Substitutions in a minibinder against a bacterial acetyltransferase

The target was a bacterial acetyltransferase with this sequence: MEHIVRFEEITEETVLDAIRLSGTLLKGQERAVASNAVSIAQAHFAKNAWFRAIYAGDDMVGFIMLDFTPDPRMKDVKHASMWRFMIGGKYQKMGYGRDAILLLIEYLKAQGYEKLFTSCIVNDPSPLHFYLKLGFVDTGEWDDDEKILMRDL

The starting minibinder had this sequence: VRRRSKQRVPNPHTRGLIESLNGEGMTDDDVLEALLRVLDRLAERYPEARDDAEDAADDLRDAFAARR

Modelled complex:
């Protein structure tokens, strides 16, 4: 078994669980990522948004959202941007976050994507070192107070 | 404050969505109202999520006020 997590579409039966999962974040972390309710509402209007629940067995352990809208400044490079990524508080430090990103990378590679972008705050608590350990690199660019990271796929 | 090299990479943040919708003729107020309307529908459909939806709405109002 290569992965312990899977991605599932959010449905009428699971959307409440996804919304409530944001309330389980550890204190201080809620400023690092928008709530899942905000993200689902935004996805309603985002033509190229892709979002999933993250499951480990029967447990919804996380939420992930990507934007596939091409950046016109990068026409020659098939790329995606991860807008949201969170693991519920009681599921953190169990390897689920790492496995979810590795699974995402495999999924994007199979679709022909070449680069994955994300951004994060750098003040603690920060996911910066989590992403660096997974092969993301500092692009040297910022979006307001968030550092922009890139991973070759 | 000046943003260095932002235009050379995709914007993976909520601002990218707002700017895209602004490009389609929606003002910041239009975007905020649309998002609040979806949150209201979620709270109506899922009453157990009402507190979560209200917290999300407050976060959106704060974020848009900071954009001013």
């Amino acid at each position: 078994m290569e992965h312990i997590v899977r991605f599932e579409e959010i449905t009428e039966e699971t959307v409440l669980d996804a919304i409530r999962l944001s309330g389980t974040l550890l204190k201080g972390q809620e400023r690092a990522v928008a709530s899942n309710a905000v993200s689902i509402a935004q996805a309603h209007f985002a033509k190229n948004a892709w979002f999933r629940a993250i499951y480990a067995g029967d447990d919804m352990v996380g939420f992930i959202m990507l934007d596939f809208t091409p950046d016109p400044r990068m026409k020659d490079v098939k790329h995606a941007s991860m807008w949201r990524f969170m693991i519920g508080g009681k599921y953190q430090k169990m390897g689920y976050g790492r496995d979810a990103i590795l699974l995402l990378i495999e999924y994007l590679k199979a679709q022909g994507y070449e680069k994955l972008f994300t951004s994060c705050i750098v003040n603690d608590p920060s996911p910066l070192h989590f992403y660096l350990k997974l092969g993301f690199v500092d692009t040297g660019e910022w979006d307001d107070d968030e550092k922009i990271l890139m991973r070759d796929l | 404050v000046r943003r260095r090299s932002k235009q050379r990479v995709p914007n993976p943040h909520t601002r990218g969505l707002i700017e895209s919708l602004n490009g389609e003729g929606m003002t910041d107020d239009d975007v905020l109202e649309a998002l609040l309307r979806v949150l209201d529908r979620l709270a109506e459909r899922y009453p157990e999520a009402r507190d979560d939806a209200e917290d999300a709405a407050d976060d959106l109002r704060d974020a848009f006020a900071a954009r001013r």

All structures and binding changes described here were computed, and none was measured.

The first step made R8Y/E48D/A56Y in the starting binder, which served as the template, or best design so far. R8, in a loop, had no lasting target contact. Loop residue E48 lay against target L16 and hydrogen-bonded through its backbone to target R20, while A56 in helix 3 grazed target S35, A37 and V38. The result was probably a worse binder. It could not be placed reliably on the target, and no single substitution could be blamed.

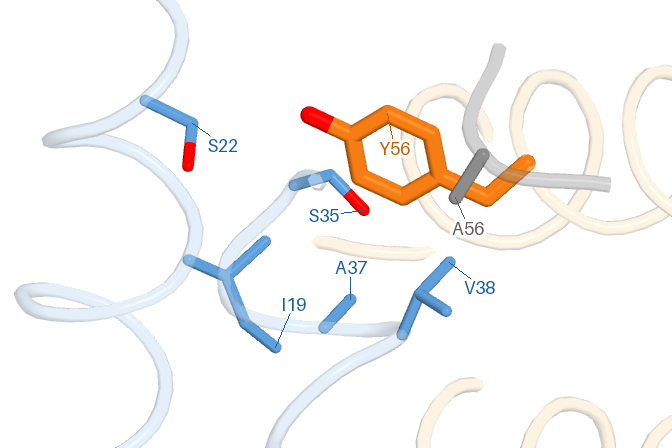
A56Y near target I19, S22, S35, A37 and V38, with the old side chain gray, the new one orange and target residues blue. These views use one predicted model apiece and draw its polar contacts as dashes; a bond that most other predictions lack is treated as absent in the text.

The next step, L60V, changed a helix 3 leucine that rested on target V38. When valine went in, predicted affinity fell, and the binding position became uncertain. Valine is shorter and less suited to helices, so it may have failed to reach V38 or unsettled the helix.

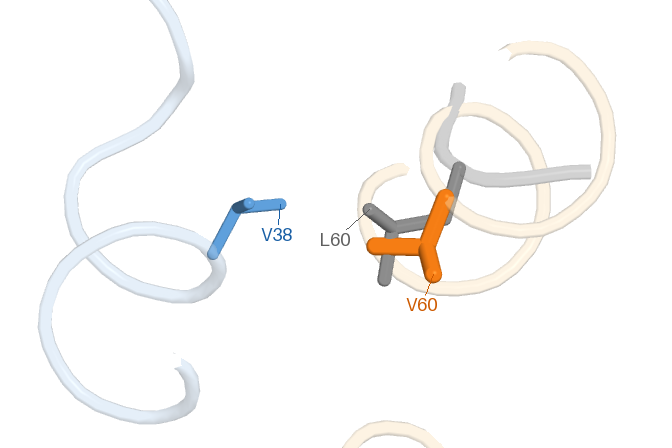
L60V beside target V38.

Q7L/R8Q/L42I altered two loop residues without stable target contacts, along with L42 in helix 2, which touched target I19. With these substitutions, computed affinity dropped and no dependable complex emerged. Branching close to the backbone at position 42 might have spoiled the fit against I19, but the loop changes could equally have been responsible.

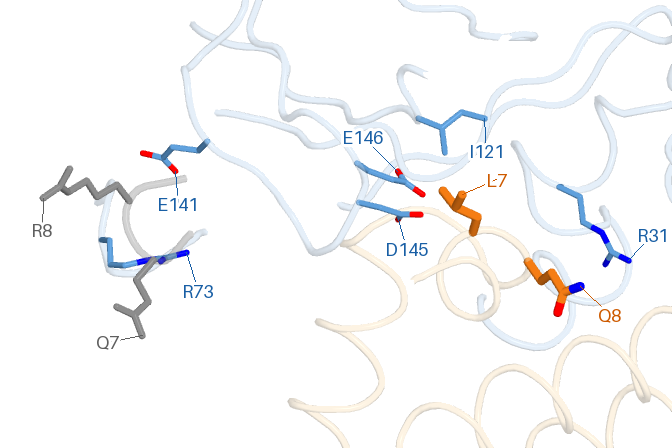
Q7L/R8Q, with the variant laid onto the earlier design's pose, near target R31, R73, I121, E141, D145 and E146.

L35Q replaced a helix 2 leucine nestled against A41, Q42 and F45 of a target helix. The variant was predicted to perform like the template and was not kept. Glutamine still leaned on F45 and formed a hydrogen bond to Q42, which plausibly offset the lost hydrophobic contact with A41.

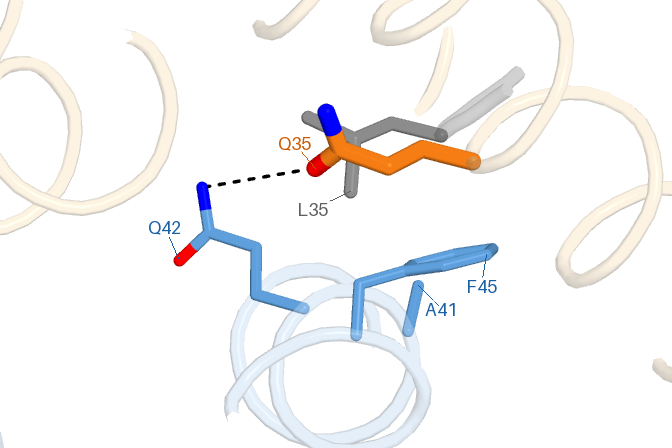
L35Q among target A41, Q42 and F45.

In P10S/P12Y/R45N, loop residue P10 had no persistent partner, P12 in helix 1 sat against target S119, and R45 in helix 2 formed a salt bridge with target E12. This binder was expected to bind about as avidly as the template, which stayed in place. The binder shifted: Y12 met target D143 through packing and a backbone hydrogen bond, S10 brushed target R84, S119 and E146, and N45 held no steady contact. Binder R8 and V9 reached target A32 and A34, respectively. These gains may have balanced the missing salt bridge.

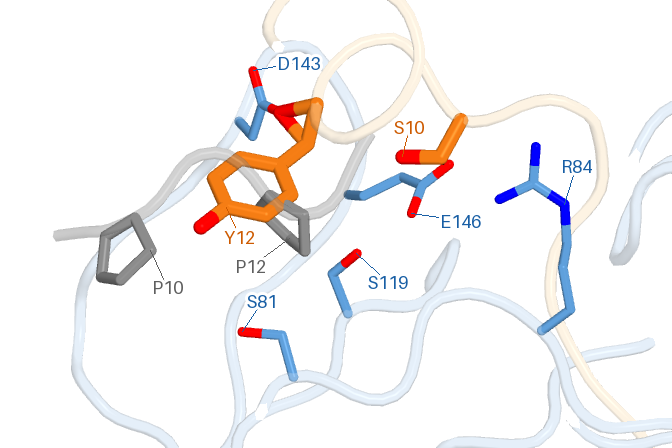
P12Y and P10S, with the old binder laid onto the new pose, near target S81, R84, S119, D143 and E146.

V9N changed a loop valine that made no consistent contact with the target. It probably gave a worse binder, one with no clearly defined position on the target. The contacts did not explain the loss.

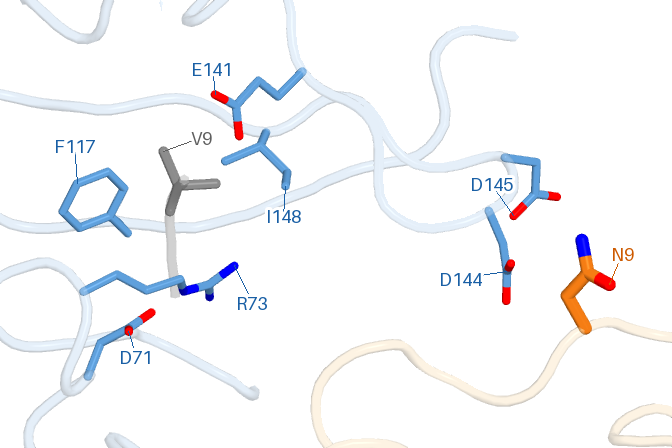
V9N, with the variant laid onto the earlier design's pose, near target D71, R73, F117, E141, D144, D145 and I148.

R8K/N11H/L35A combined changes to the unengaged R8, to loop residue N11, which skimmed target W83, and to L35, which lay on target A41, Q42 and F45. Once these were introduced, predicted affinity declined and the complex was poorly defined. Alanine offers neither leucine's bulk nor glutamine's hydrogen bonding, making L35A a reasonable but unproven suspect.

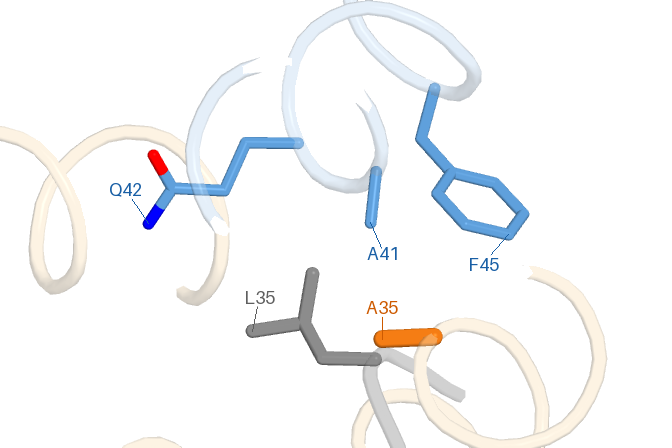
L35A facing target A41, Q42 and F45.

R45E reversed the charge of the helix 2 arginine paired with target E12. Modelled affinity fell, and no trustworthy binding arrangement was found. Since asparagine had been tolerated here, albeit alongside other substitutions, repulsion between the two glutamates seemed a likelier cause than loss of the salt bridge alone.

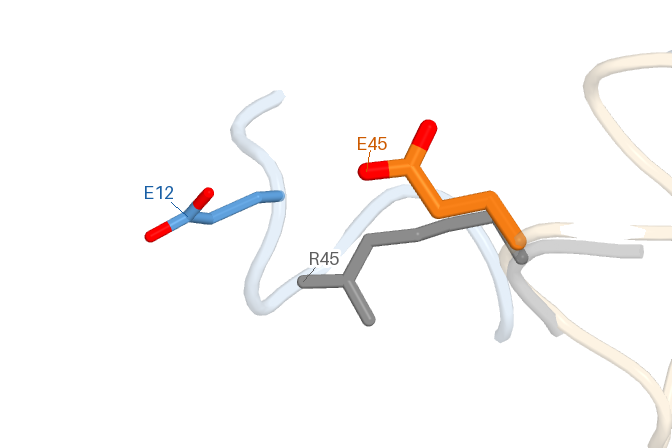
R45E beside target E12.

Q7R replaced a loop glutamine that had no regular target partner. The variant was predicted to outperform the template by a wide margin and became the new template. The binder repositioned, with R7 hydrogen-bonding to the backbone of target S22 and lying against target S22, E30 and S35. Neighboring binder R8 now touched target R31 and E146 and formed a salt bridge with target D145. Arginine's reach and positive charge apparently suited this partly acidic surface and helped anchor the loop.

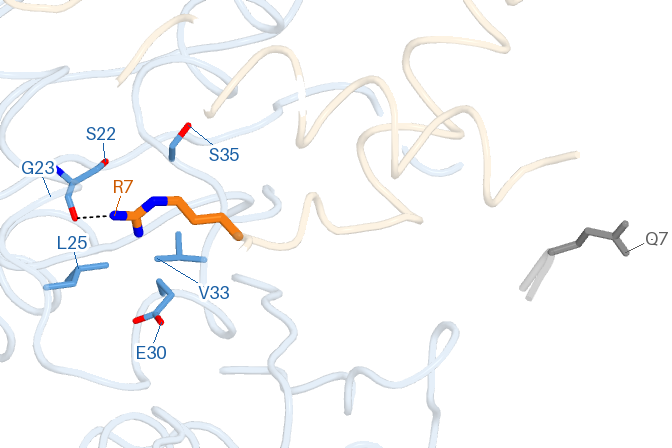
Q7R, with the old binder laid onto the new pose, near target S22, G23, L25, E30, V33 and S35.

R15I/L21I/D52N was built on the Q7R template. In helix 1, R15 formed salt bridges with target D143 and D144, and L21 lightly touched target F45. D52 in helix 3 rested on target I19. This binder was expected to bind far less avidly, and its placement was unreliable. Isoleucine cannot pair with aspartates as arginine did, a possible explanation that this combination could not isolate.

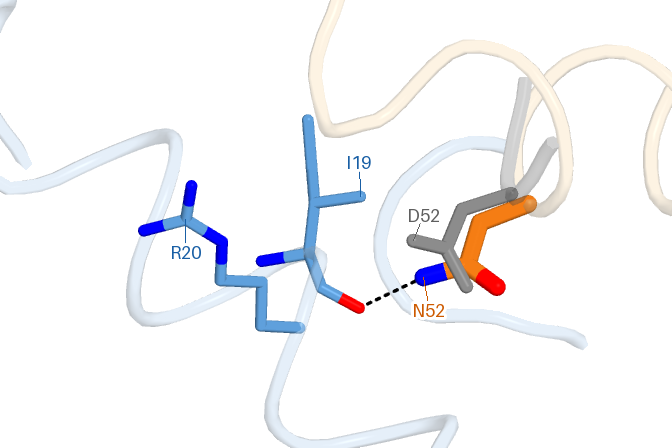
D52N near target I19 and R20.

V38W enlarged a helix 2 valine seated against target A41, H44 and F45. It was probably a much worse binder. Tryptophan kept those partners and added target I40, but other contacts vanished: binder P10 left target R84, binder T14 lost its hydrogen bond to target Q42, and binder Y46 left target L16. The large ring seemed to wedge the surfaces apart, so a locally richer contact came at the expense of the wider interface.

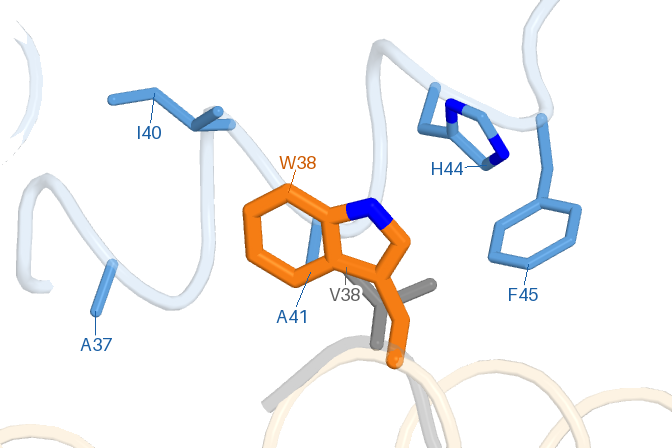
V38W against target A37, I40, A41, H44 and F45.

P12R/Y46H/D52N changed P12, which by now lay on target D143, and D52, which lay on target I19. It also changed loop residue Y46, which hydrogen-bonded to the backbone of target E12 and touched target V15 and L16. With this set, predicted affinity rose sharply, and all three substitutions entered the template. R12 hydrogen-bonded to target S119, made a backbone hydrogen bond to D143, and stretched along D143 and target I148. H46 hydrogen-bonded to E12 and kept V15, while N52 stayed on I19.

The binder's loop also adjusted. R7 gained target A34, R8 traded close packing on target R31 and E146 for A32 and V33, and P10 left target R84. A long cationic side chain at position 12 looked well matched to the acidic target strands, though this step could not apportion the credit.

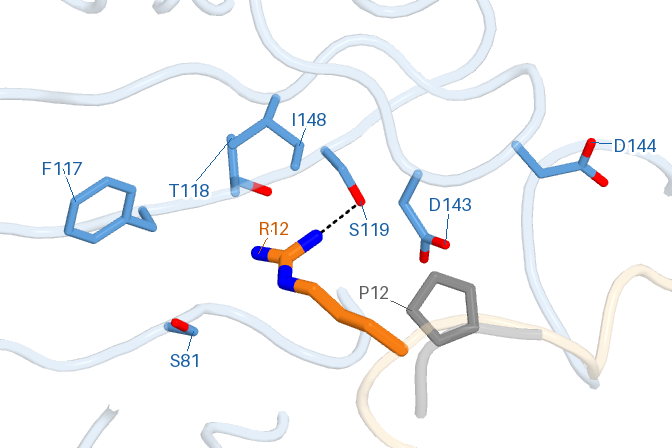
P12R among target S81, F117, T118, S119, D143, D144 and I148.

L35Y/L39Y/E48D altered two helix 2 leucines, L35 on target A41, Q42 and F45, and L39 on target A37 and A41. Loop residue E48 lay along target L16 and R20, with a backbone hydrogen bond to R20. Computed affinity dropped steeply, and no convincing complex formed. Two tyrosines may have crowded the target helix, although the shorter side chain at 48 could also have contributed.

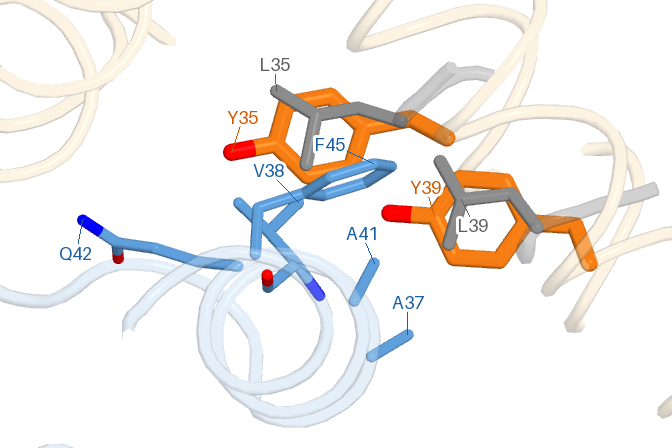
L35Y/L39Y near target A37, V38, A41, Q42 and F45.

L21Y changed the helix 1 leucine that only just reached target F45. The variant was predicted to fall far short of the template and had no well-defined binding position. So light a contact hardly explained the loss. Tyrosine may have lacked room, either against the target or within the binder's own fold.

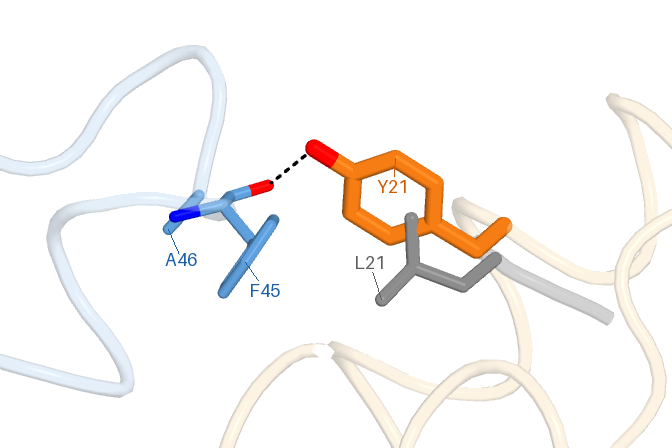
L21Y near target F45 and A46.

L39A trimmed the helix 2 leucine covering target A37 and A41. This binder was expected to bind much less avidly, and it could not be positioned with confidence. Those small target side chains probably needed a longer hydrophobic partner to fill the space between the helices.

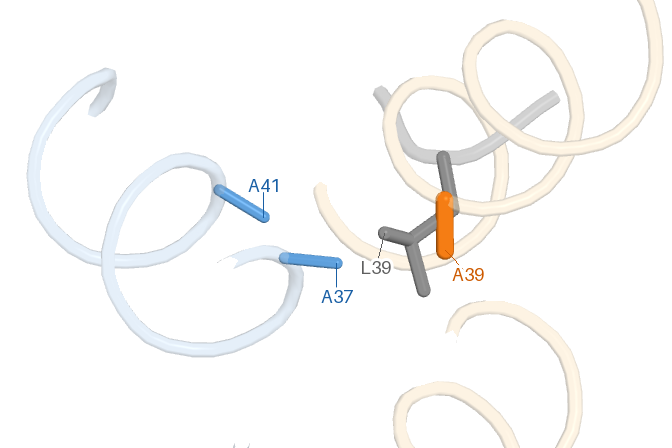
L39A opposite target A37 and A41.

V9Q replaced the loop valine, which in this template touched target V38 and made a backbone hydrogen bond to target R84. It was probably a neutral change and was not carried forward. Q9 lay against target D144 instead, and binder A56 gained target A37, while binder R7 lost its hold on target S22 and E30. The loop seemed to exchange one set of contacts for a comparable one. Asparagine had fared worse here, but on a different template.

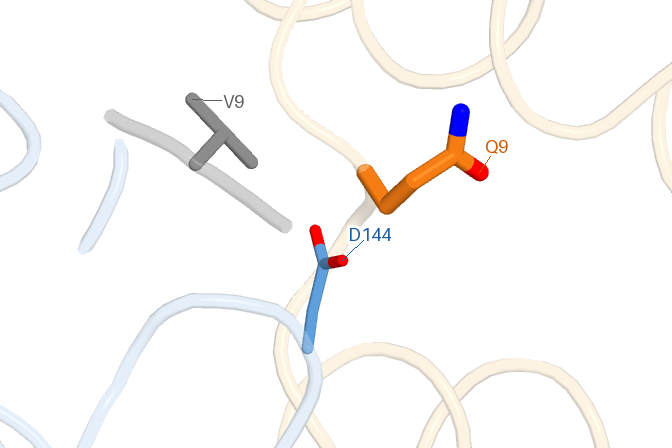
V9Q, with the old binder laid onto the new pose, beside target D144.

R12A shortened the helix 1 arginine that engaged target S119, D143 and I148. When alanine took its place, predicted affinity fell greatly. The alanine retained only its packing against D143. Binder R7 lost target A34, and binder R8 lost target A32 and its hydrogen bond to the backbone of target R31. New contacts from binder N11 to target D144 and binder A56 to target A37 did not compensate. This single substitution suggested that R12 both gripped the target and steadied the preceding loop.

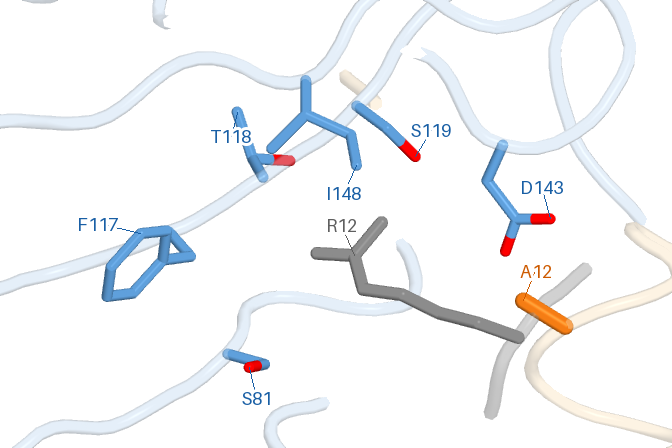
R12A among target S81, F117, T118, S119, D143 and I148.

The best design overall carried Q7R/P12R/Y46H/D52N and was predicted to bind far better than the starting binder, with a confidently modelled interface. Its sequence was: VRRRSKRRVPNRHTRGLIESLNGEGMTDDDVLEALLRVLDRLAERHPEARDNAEDAADDLRDAFAARR

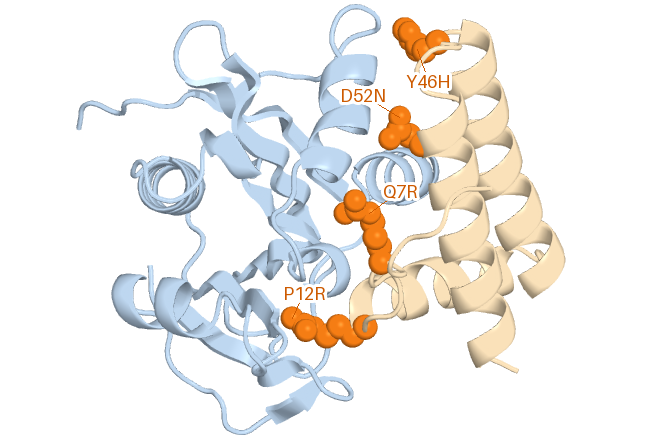
The whole final complex, with the target pale blue, the binder pale orange and side chains that differ from the start as orange spheres.

The predictions favored long, positively charged side chains in the binder's early loop and helix 1. The clearest cases were R7, by target S22 and E30, and R12, by target S119, D143 and I148. Binder R8 paired with target D145 and E146, and binder R15 with target D143, although neither was changed alone. Binder H46 and N52 were compatible with the best design, but their individual value remained unknown.

Against the target's helices, the predictions favored aliphatic side chains of the original size: leucine at binder positions 21, 39 and 60, and valine at 38. Glutamine was tolerated at 35, where it could bond to target Q42, and at 9 in the later template. They disfavored large aromatics at 21 and 38, shorter side chains at 12, 39 and 60, asparagine at 9 in the starting binder, and a negative charge at 45, facing target E12.